User: Which surface does this nanobody cover on its target, a helicase-associated domain-containing protein from Streptomyces?

Target: MKGSGPFLRGLAALQQYAQREGHVRVPRQWTEHLPTASTGAAGAAEGGGDVSAVRLGVWLSNTRQRRENLTGEQRQALAALGVDWAA

Starting nanobody: QVQLVESGGGLVQPGGSLRLSCAASGFVFFVADMYWVRQAPGKGPEWLSHMQGITDYTKYTDSVKGRFTISRDNAKNTLYLQMNSLKPDDTAVYYCVAQIIARGFRYYWGQGTQVTVSS

Structure prediction before any mutation:
């Protein structure tokens, strides 16, 4: 599953949504905004200034439609975030 | 079942360093938000550091910023806290904490490891 950048980006947006909203019932037209990640340096506590937009509602809908193509690891990750149809 | 087991605590002189480890099992580690929390005697818990699941984005409270570094190794299911420039005020029990969304957004706490900074 590592190396699946677009899937991981959608997953990160879903995690952020779920933590804020308390559920994963994402409206179809919802766009979620991710901060740019920062790592490892002495200033590691500071996040990046850039924000990345994810069409999360569309992404989740498409992922559900194509769920037979998900790997076991991808299914486990979605289930870990509370996505019922991935369980 | 969810398990979090801290290790690496001990007695250290002011100015010294320690590296704490937290071995995790029973959940999908890389997805979980992970925290280090400490509690000194007679005080409330202090949430020191956060590593966001998936992205590994990190935040620190001001009291440890620049001195402590949170990291993790997803292949080993292990979270770390590198503590440098330790002060007597850093004396506390240190806890590894995981928030797991699929389990009702519950926080799961390890048993804690004692860090004592004293001359």
């Amino acid at each position: 599953m590592k190396g699946s950048g677009p899937f991981l980006r959608g997953l990160a947006a879903l995690q952020q949504y779920a933590q804020r909203e308390g559920h994963v019932r994402v409206p179809r037209q919802w766009t979620e905004h991710l901060p740019t990640a920062s790592t490892g340096a002495a200033g590691a506590a500071e996040g990046g200034g850039d924000v990345s937009a994810v069409r999360l509602g569309v992404w989740l809908s498409n992922t559900r439609q194509r769920r037979e193509n998900l790997t076991g690891e991808q299914r486990q990750a979605l289930a870990a975030l509370g996505v019922d149809w991935a369980a | 079942q969810v398990q979090l087991v801290e290790s690496g605590g001990g007695l250290v002189q002011p100015g010294g360093s320690l590296r704490l480890s937290c071995a995790a099992s029973g959940f999908v580690f890389f997805v979980a938000d992970m925290y280090w929390v400490r509690q000194a005697p007679g005080k409330g818990p202090e949430w020191l550091s956060h590593m966001q699941g998936i992205t590994d984005y990190t935040k620190y409270t001001d009291s440890v910023k620049g001195r402590f570094t949170i990291s993790r190794d997803n292949a080993k299911n292990t979270l770390y806290l590198q503590m440098n420039s330790l002060k007597p005020d850093d004396t506390a029990v240190y806890y590894c904490v995981a928030q797991i969304i699929a389990r009702g957004f519950r926080y799961y706490w390890g048993q804690g490891t004692q860090v004592t900074v004293s001359s």

Expert: Mainly two helical stretches. One presents target L11, A12, Q15, A18 and Q19, the other A77, A80 and L81, so polar glutamines lie among hydrophobic side chains. Nanobody numbering runs sequentially along the chain. Every structure and change in binding here is predicted, not measured.

User: The first step is I101->V in the binder's CDR3. What happens?

Expert: I101 rests on target A18, Q19 and L81. The edit is expected to reduce affinity. Valine keeps only L81, probably because it is a carbon shorter, so the starting sequence remains the working design.

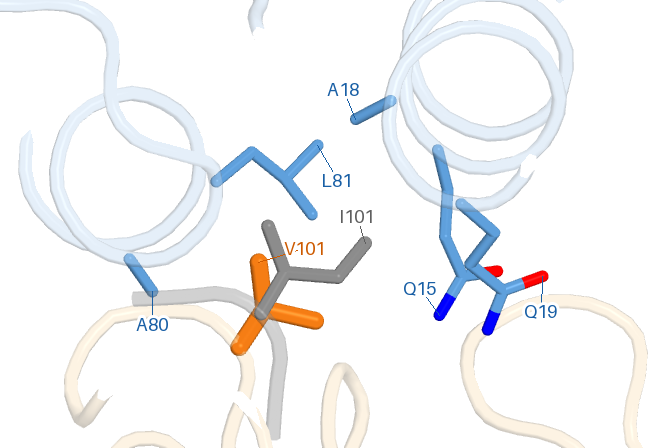
I101->V near target A18, Q19 and L81, with the old side chain gray, the new one orange and target residues blue. Here and below, any dashes link polar atoms that lie close in one sampled model; the description keeps to bonds found in a majority of the models.

User: What about D33->N in CDR1?

Expert: D33 hydrogen-bonds to target Q15 and Q19. Asparagine ranks higher and enters the working design. It keeps both partners, so the contacts don't explain the gain, though a neutral amide may be easier to bury than a charge.

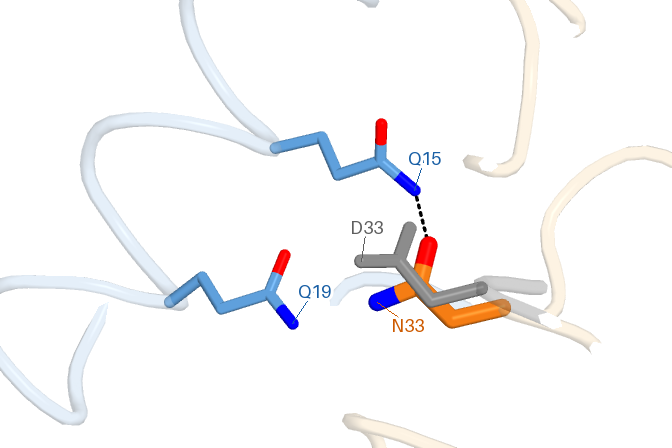
D33->N with target Q15 and Q19.

User: And F30->W + Q52->R + Q99->S + F105->R, across all three CDRs?

Expert: F30 touches target M1, L11 and A77, while F105 touches A18 and G22. Q52 hydrogen-bonds to target Q15, and Q99 to Q19. This is a far better predicted binder, and all four edits carry forward.

The pose shifts. W30 covers target L8, L11 and A77, R52 bonds to Q16 and lies against P35, and S99 keeps the Q19 bond. R105 bonds to the backbone of Q19 and R20, as suits a long hydrogen-bond donor. Binder I54 also reaches L8, and Y57 meets P35. No single edit can take the credit.

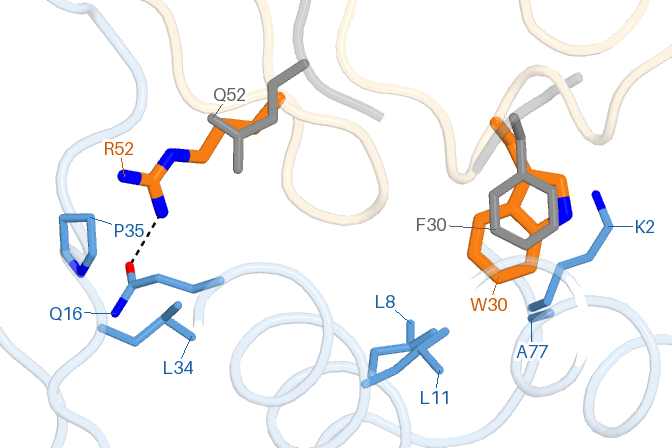
F30->W and Q52->R near target L8, L11, Q16, P35 and A77.

User: How does R52->M + I54->L fare in CDR2?

Expert: R52 holds target Q16 and P35, and I54 covers L8, L11, A12 and Q15. The pair ranks far lower and is dropped. Methionine cannot replace arginine's hydrogen bond and only grazes Q15, leucine misses L8, and binder N33 loses its Q19 bond. Either edit could be responsible.

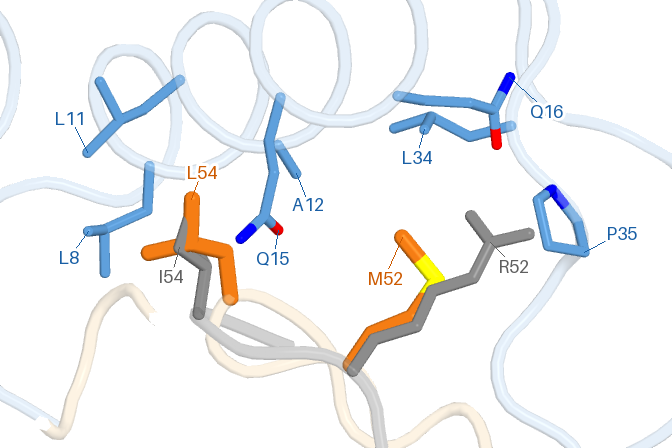
R52->M and I54->L near target L8, Q15, Q16 and P35.

User: What of T58->L in CDR2 + Y107->L in CDR3?

Expert: T58 bonds to the backbone of target G40, and Y107 brushes Q19. The ranking is essentially unchanged, so the working design stays. L58 skims target S38, T39 and A44, while L107 has no lasting contact. The G40 bond appears dispensable.

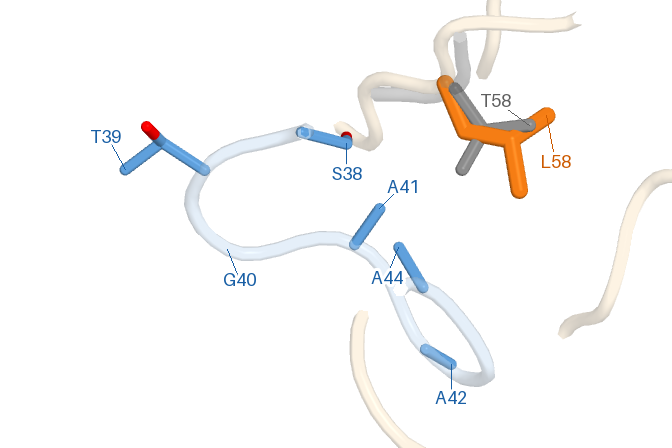
T58->L beside target S38, T39, G40 and A44.

User: Suppose we take W30->F + R52->Q + I54->L + S99->N?

Expert: W30 and I54 cover the patch around target L8 and L11, R52 bonds to Q16, and S99 to Q19. The calculation strongly disfavors the set, which is discarded. It yields no reliable pose, so contacts cannot explain the loss.

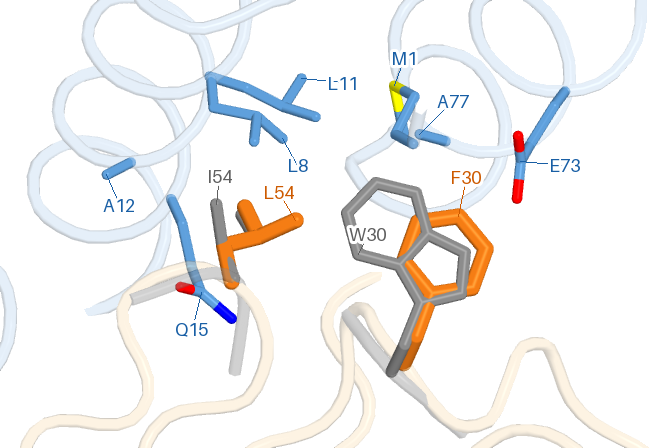
W30->F and I54->L near target L8, L11, A12 and A77.

User: And R52->Y + I54->V + S99->G + I101->V?

Expert: The first three hold the contacts just described, and I101 now touches target Q15, A18, Q19 and L81. This step is expected to hurt and is not kept. Tyrosine retains P35 without bonding to Q16, V54 misses L8, glycine gives up the Q19 bond, and V101 sits on A18 and G22. The lost bonds may outweigh a new one from binder Y57 to the target T36 backbone.

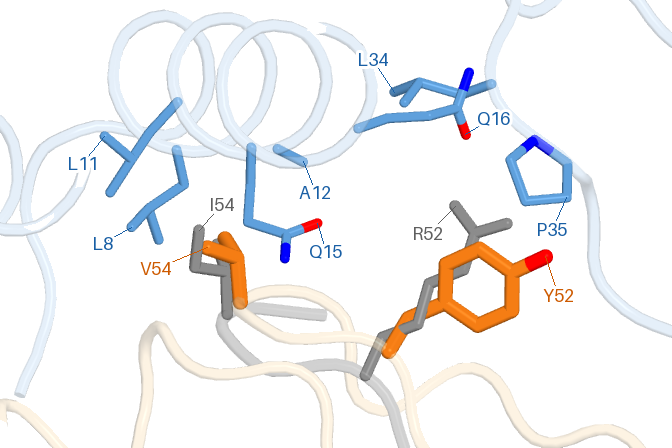
R52->Y and I54->V near target L8, Q16 and P35.

User: What does A32->Y in CDR1 + Y57->L in CDR2 do?

Expert: A32 grazes target Q15, and Y57 lies against P35 and A37. The result is a much poorer predicted binder, so we set it aside. The pose moves, Y32 finds no stable partner, and L57 hardly reaches A37. Binder R52 loses Q16 and P35, and I54 loses L8. Added bulk at 32 or the missing ring at 57 could be the cause.

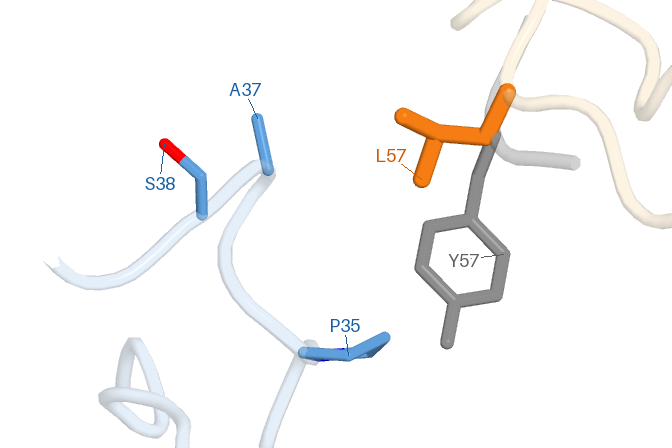
Y57->L beside target P35, A37 and S38.

User: How about V31->H + N33->S + I54->W + R105->H?

Expert: V31 touches target A77 and L81 and bonds through its backbone to Q15. N33 bonds to Q15 and Q19, I54 covers the L11 patch, and R105 holds the Q19 and R20 backbone. The combination ranks far lower and is rejected. Without a dependable pose, the cause stays open.

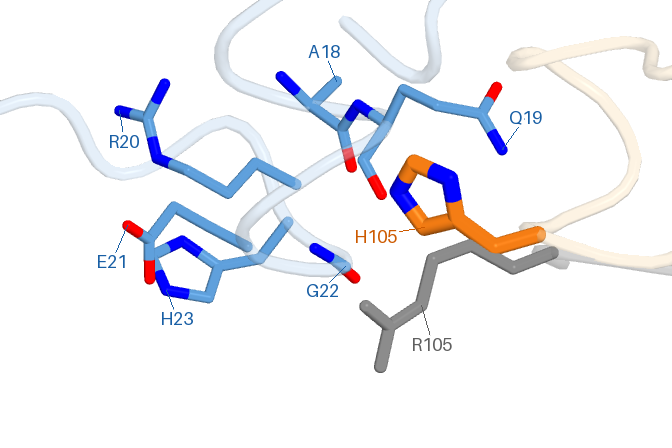
R105->H near target Q19, R20 and G22, with the variant laid onto the earlier design's pose.

User: What about I54->V alone?

Expert: I54 touches target L8, L11, A12 and Q15. Predicted affinity is about the same, and isoleucine stays. Valine loses L8, and binder N33 loses its Q19 bond, apparently at little cost. Those losses also accompanied R52->M + I54->L, which points suspicion there toward removing arginine, although leucine's shape could matter too.

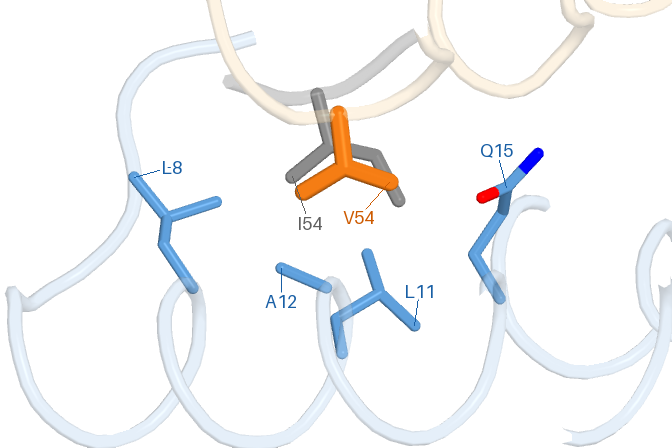
I54->V with target L8, L11, A12 and Q15.

User: And W30->F + R52->Q + I54->L + R105->F?

Expert: W30 and I54 share target L8 and L11, while the arginines bond to Q16 and the Q19 and R20 backbone. This is expected to reduce affinity sharply and is not adopted. No trustworthy pose emerges, so blaming the lost arginines or the smaller ring would be a guess.

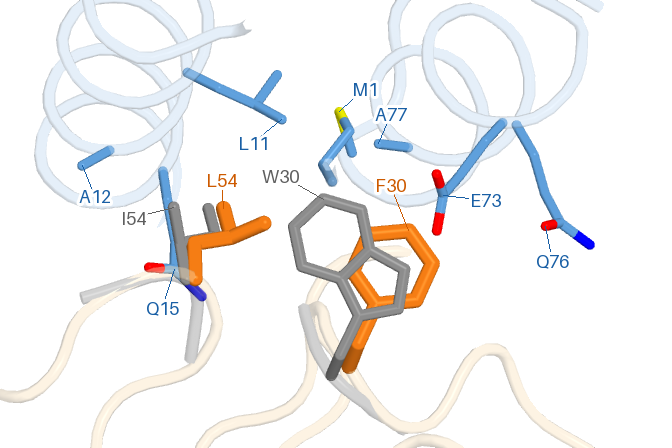
W30->F and I54->L near target L11, A12, Q15 and A77.

User: What does I101->V do in the present working design?

Expert: I101 contacts target Q15, A18, Q19 and L81. The edit ranks about level, so I101 stays. Unlike in the first step, valine keeps A18 and Q19 along with L81, perhaps because the shifted pose puts them within reach.

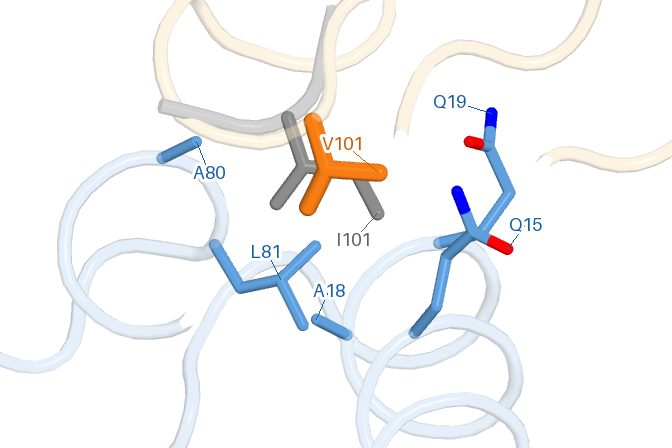
I101->V near target Q15, A18, Q19 and L81.

User: What about R52->N + G53->D + I54->V + Y57->D, all in CDR2?

Expert: R52 holds target Q16 and P35, G53 brushes Q15, I54 covers the L11 patch, and Y57 meets P35 and A37. The set is heavily disfavored by the calculation and is dropped. The pose is too uncertain to read, though acids seem ill suited to this largely nonpolar surface.

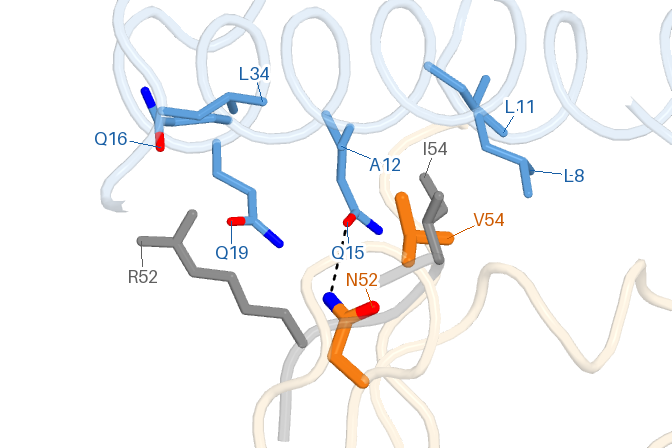
R52->N and I54->V near target L8, L11, Q15 and Q16.

User: And V28->L in CDR1 + R52->V + D56->H + T58->S in CDR2?

Expert: V28 touches target Q76 and A80, R52 holds Q16 and P35, D56 has no steady partner, and T58 bonds to G40. The variant ranks far lower, leaving the working design in place. L28 keeps the same partners, H56 and S58 have none, and V52 only skims Q15. Since the G40 bond seemed dispensable, losing arginine is the likeliest cause.

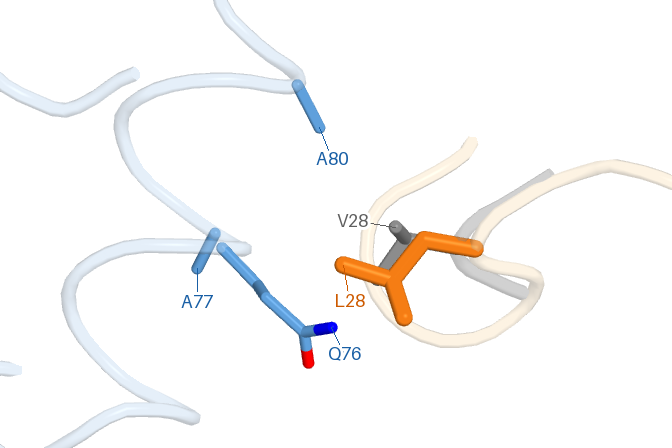
V28->L with target Q76, A77 and A80.

User: How does R52->Y + I54->V + S99->L + I101->V compare?

Expert: R52 and S99 bond to target Q16 and Q19, while the isoleucines flank Q15. It is a poorer predicted binder and is not retained. Y52 has no steady contact, L99 touches Q19 without bonding, and binder V31 loses its Q15 bond. Each valine was tolerated alone, which suggests the cost lies at 52 or 99.

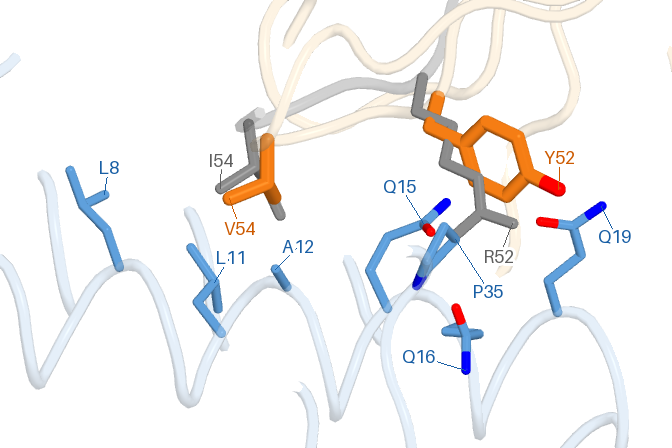
R52->Y and I54->V near target L8, Q15, Q16 and P35.

User: What about A32->Q + I101->V?

Expert: A32 only brushes target Q15, and I101 touches Q15, A18, Q19 and L81. The pair is expected to enhance affinity and joins the working design. Q32 bonds to the target A80 backbone, and V101 keeps A18, Q19 and L81. Binder Y107 gains a bond to Q19, although V31 loses its Q15 bond and R105 leaves G22. I101->V alone was neutral, so glutamine's long, polar side chain probably supplies the gain.

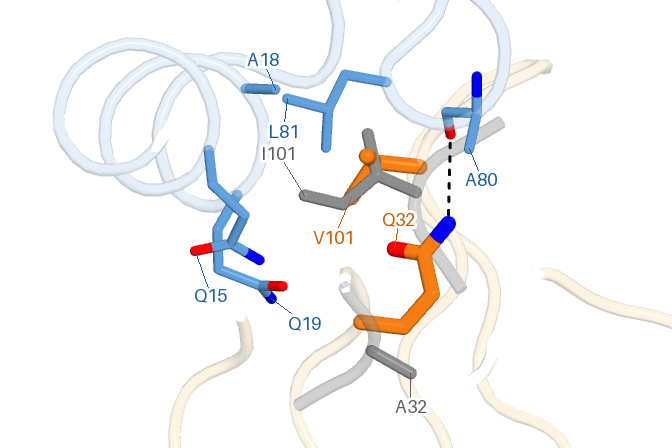
A32->Q and I101->V near target Q15, Q19, A80 and L81.

User: And D56->G + R105->F?

Expert: D56 has no regular contact, while R105 bonds to the backbone of target Q19 and R20. The pair ranks lower and is left out. G56 remains free, and phenylalanine lies on Q19 and G22 but cannot donate those bonds, a plausible reason for the loss. Binder Y107 also loses its Q19 bond, and I54 loses L8.

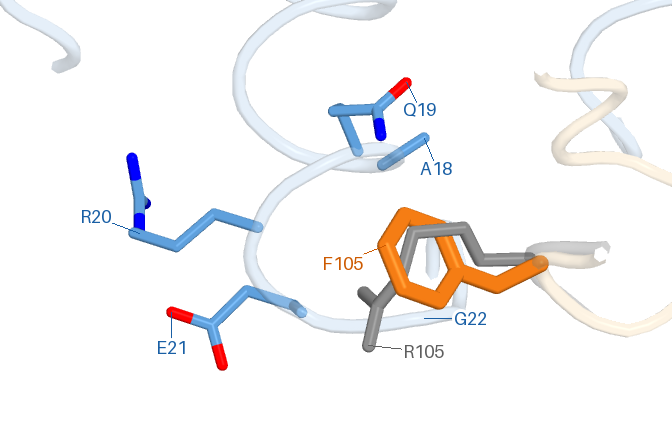
R105->F near target Q19, R20 and G22.

User: Which design comes out best, and what does this target want?

Expert: The best carries F30->W + A32->Q + D33->N + Q52->R + Q99->S + I101->V + F105->R. It is a far better predicted binder than the start, with a confidently modelled interface.

Final nanobody: QVQLVESGGGLVQPGGSLRLSCAASGFVFWVQNMYWVRQAPGKGPEWLSHMRGITDYTKYTDSVKGRFTISRDNAKNTLYLQMNSLKPDDTAVYYCVASIVARGRRYYWGQGTQVTVSS

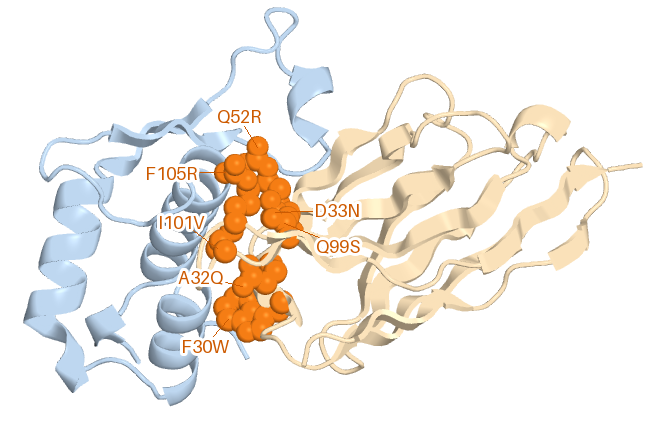
The final complex, with the target pale blue, the binder pale orange and side chains that differ from the start as orange spheres.

The predictions favor hydrophobic cover on the helices: binder W30 and isoleucine or valine at 54 around target L11, with V31 and V101 against L81. Binder Y57 rests on target P35 and A37.

They also favor hydrogen bonds from neutral polar side chains: N33 to target Q15 and Q19, S99 to Q19, and Q32 to the A80 backbone, which binder A102 also holds. Arginines reach target Q16 from position 52 and the Q19 and R20 backbone from 105.

The calculation argues against replacing either arginine, trading S99 for a side chain that cannot hydrogen-bond, or pairing tyrosine at 32 with the loss of Y57. These warnings come from combined edits, so each position's share remains an inference.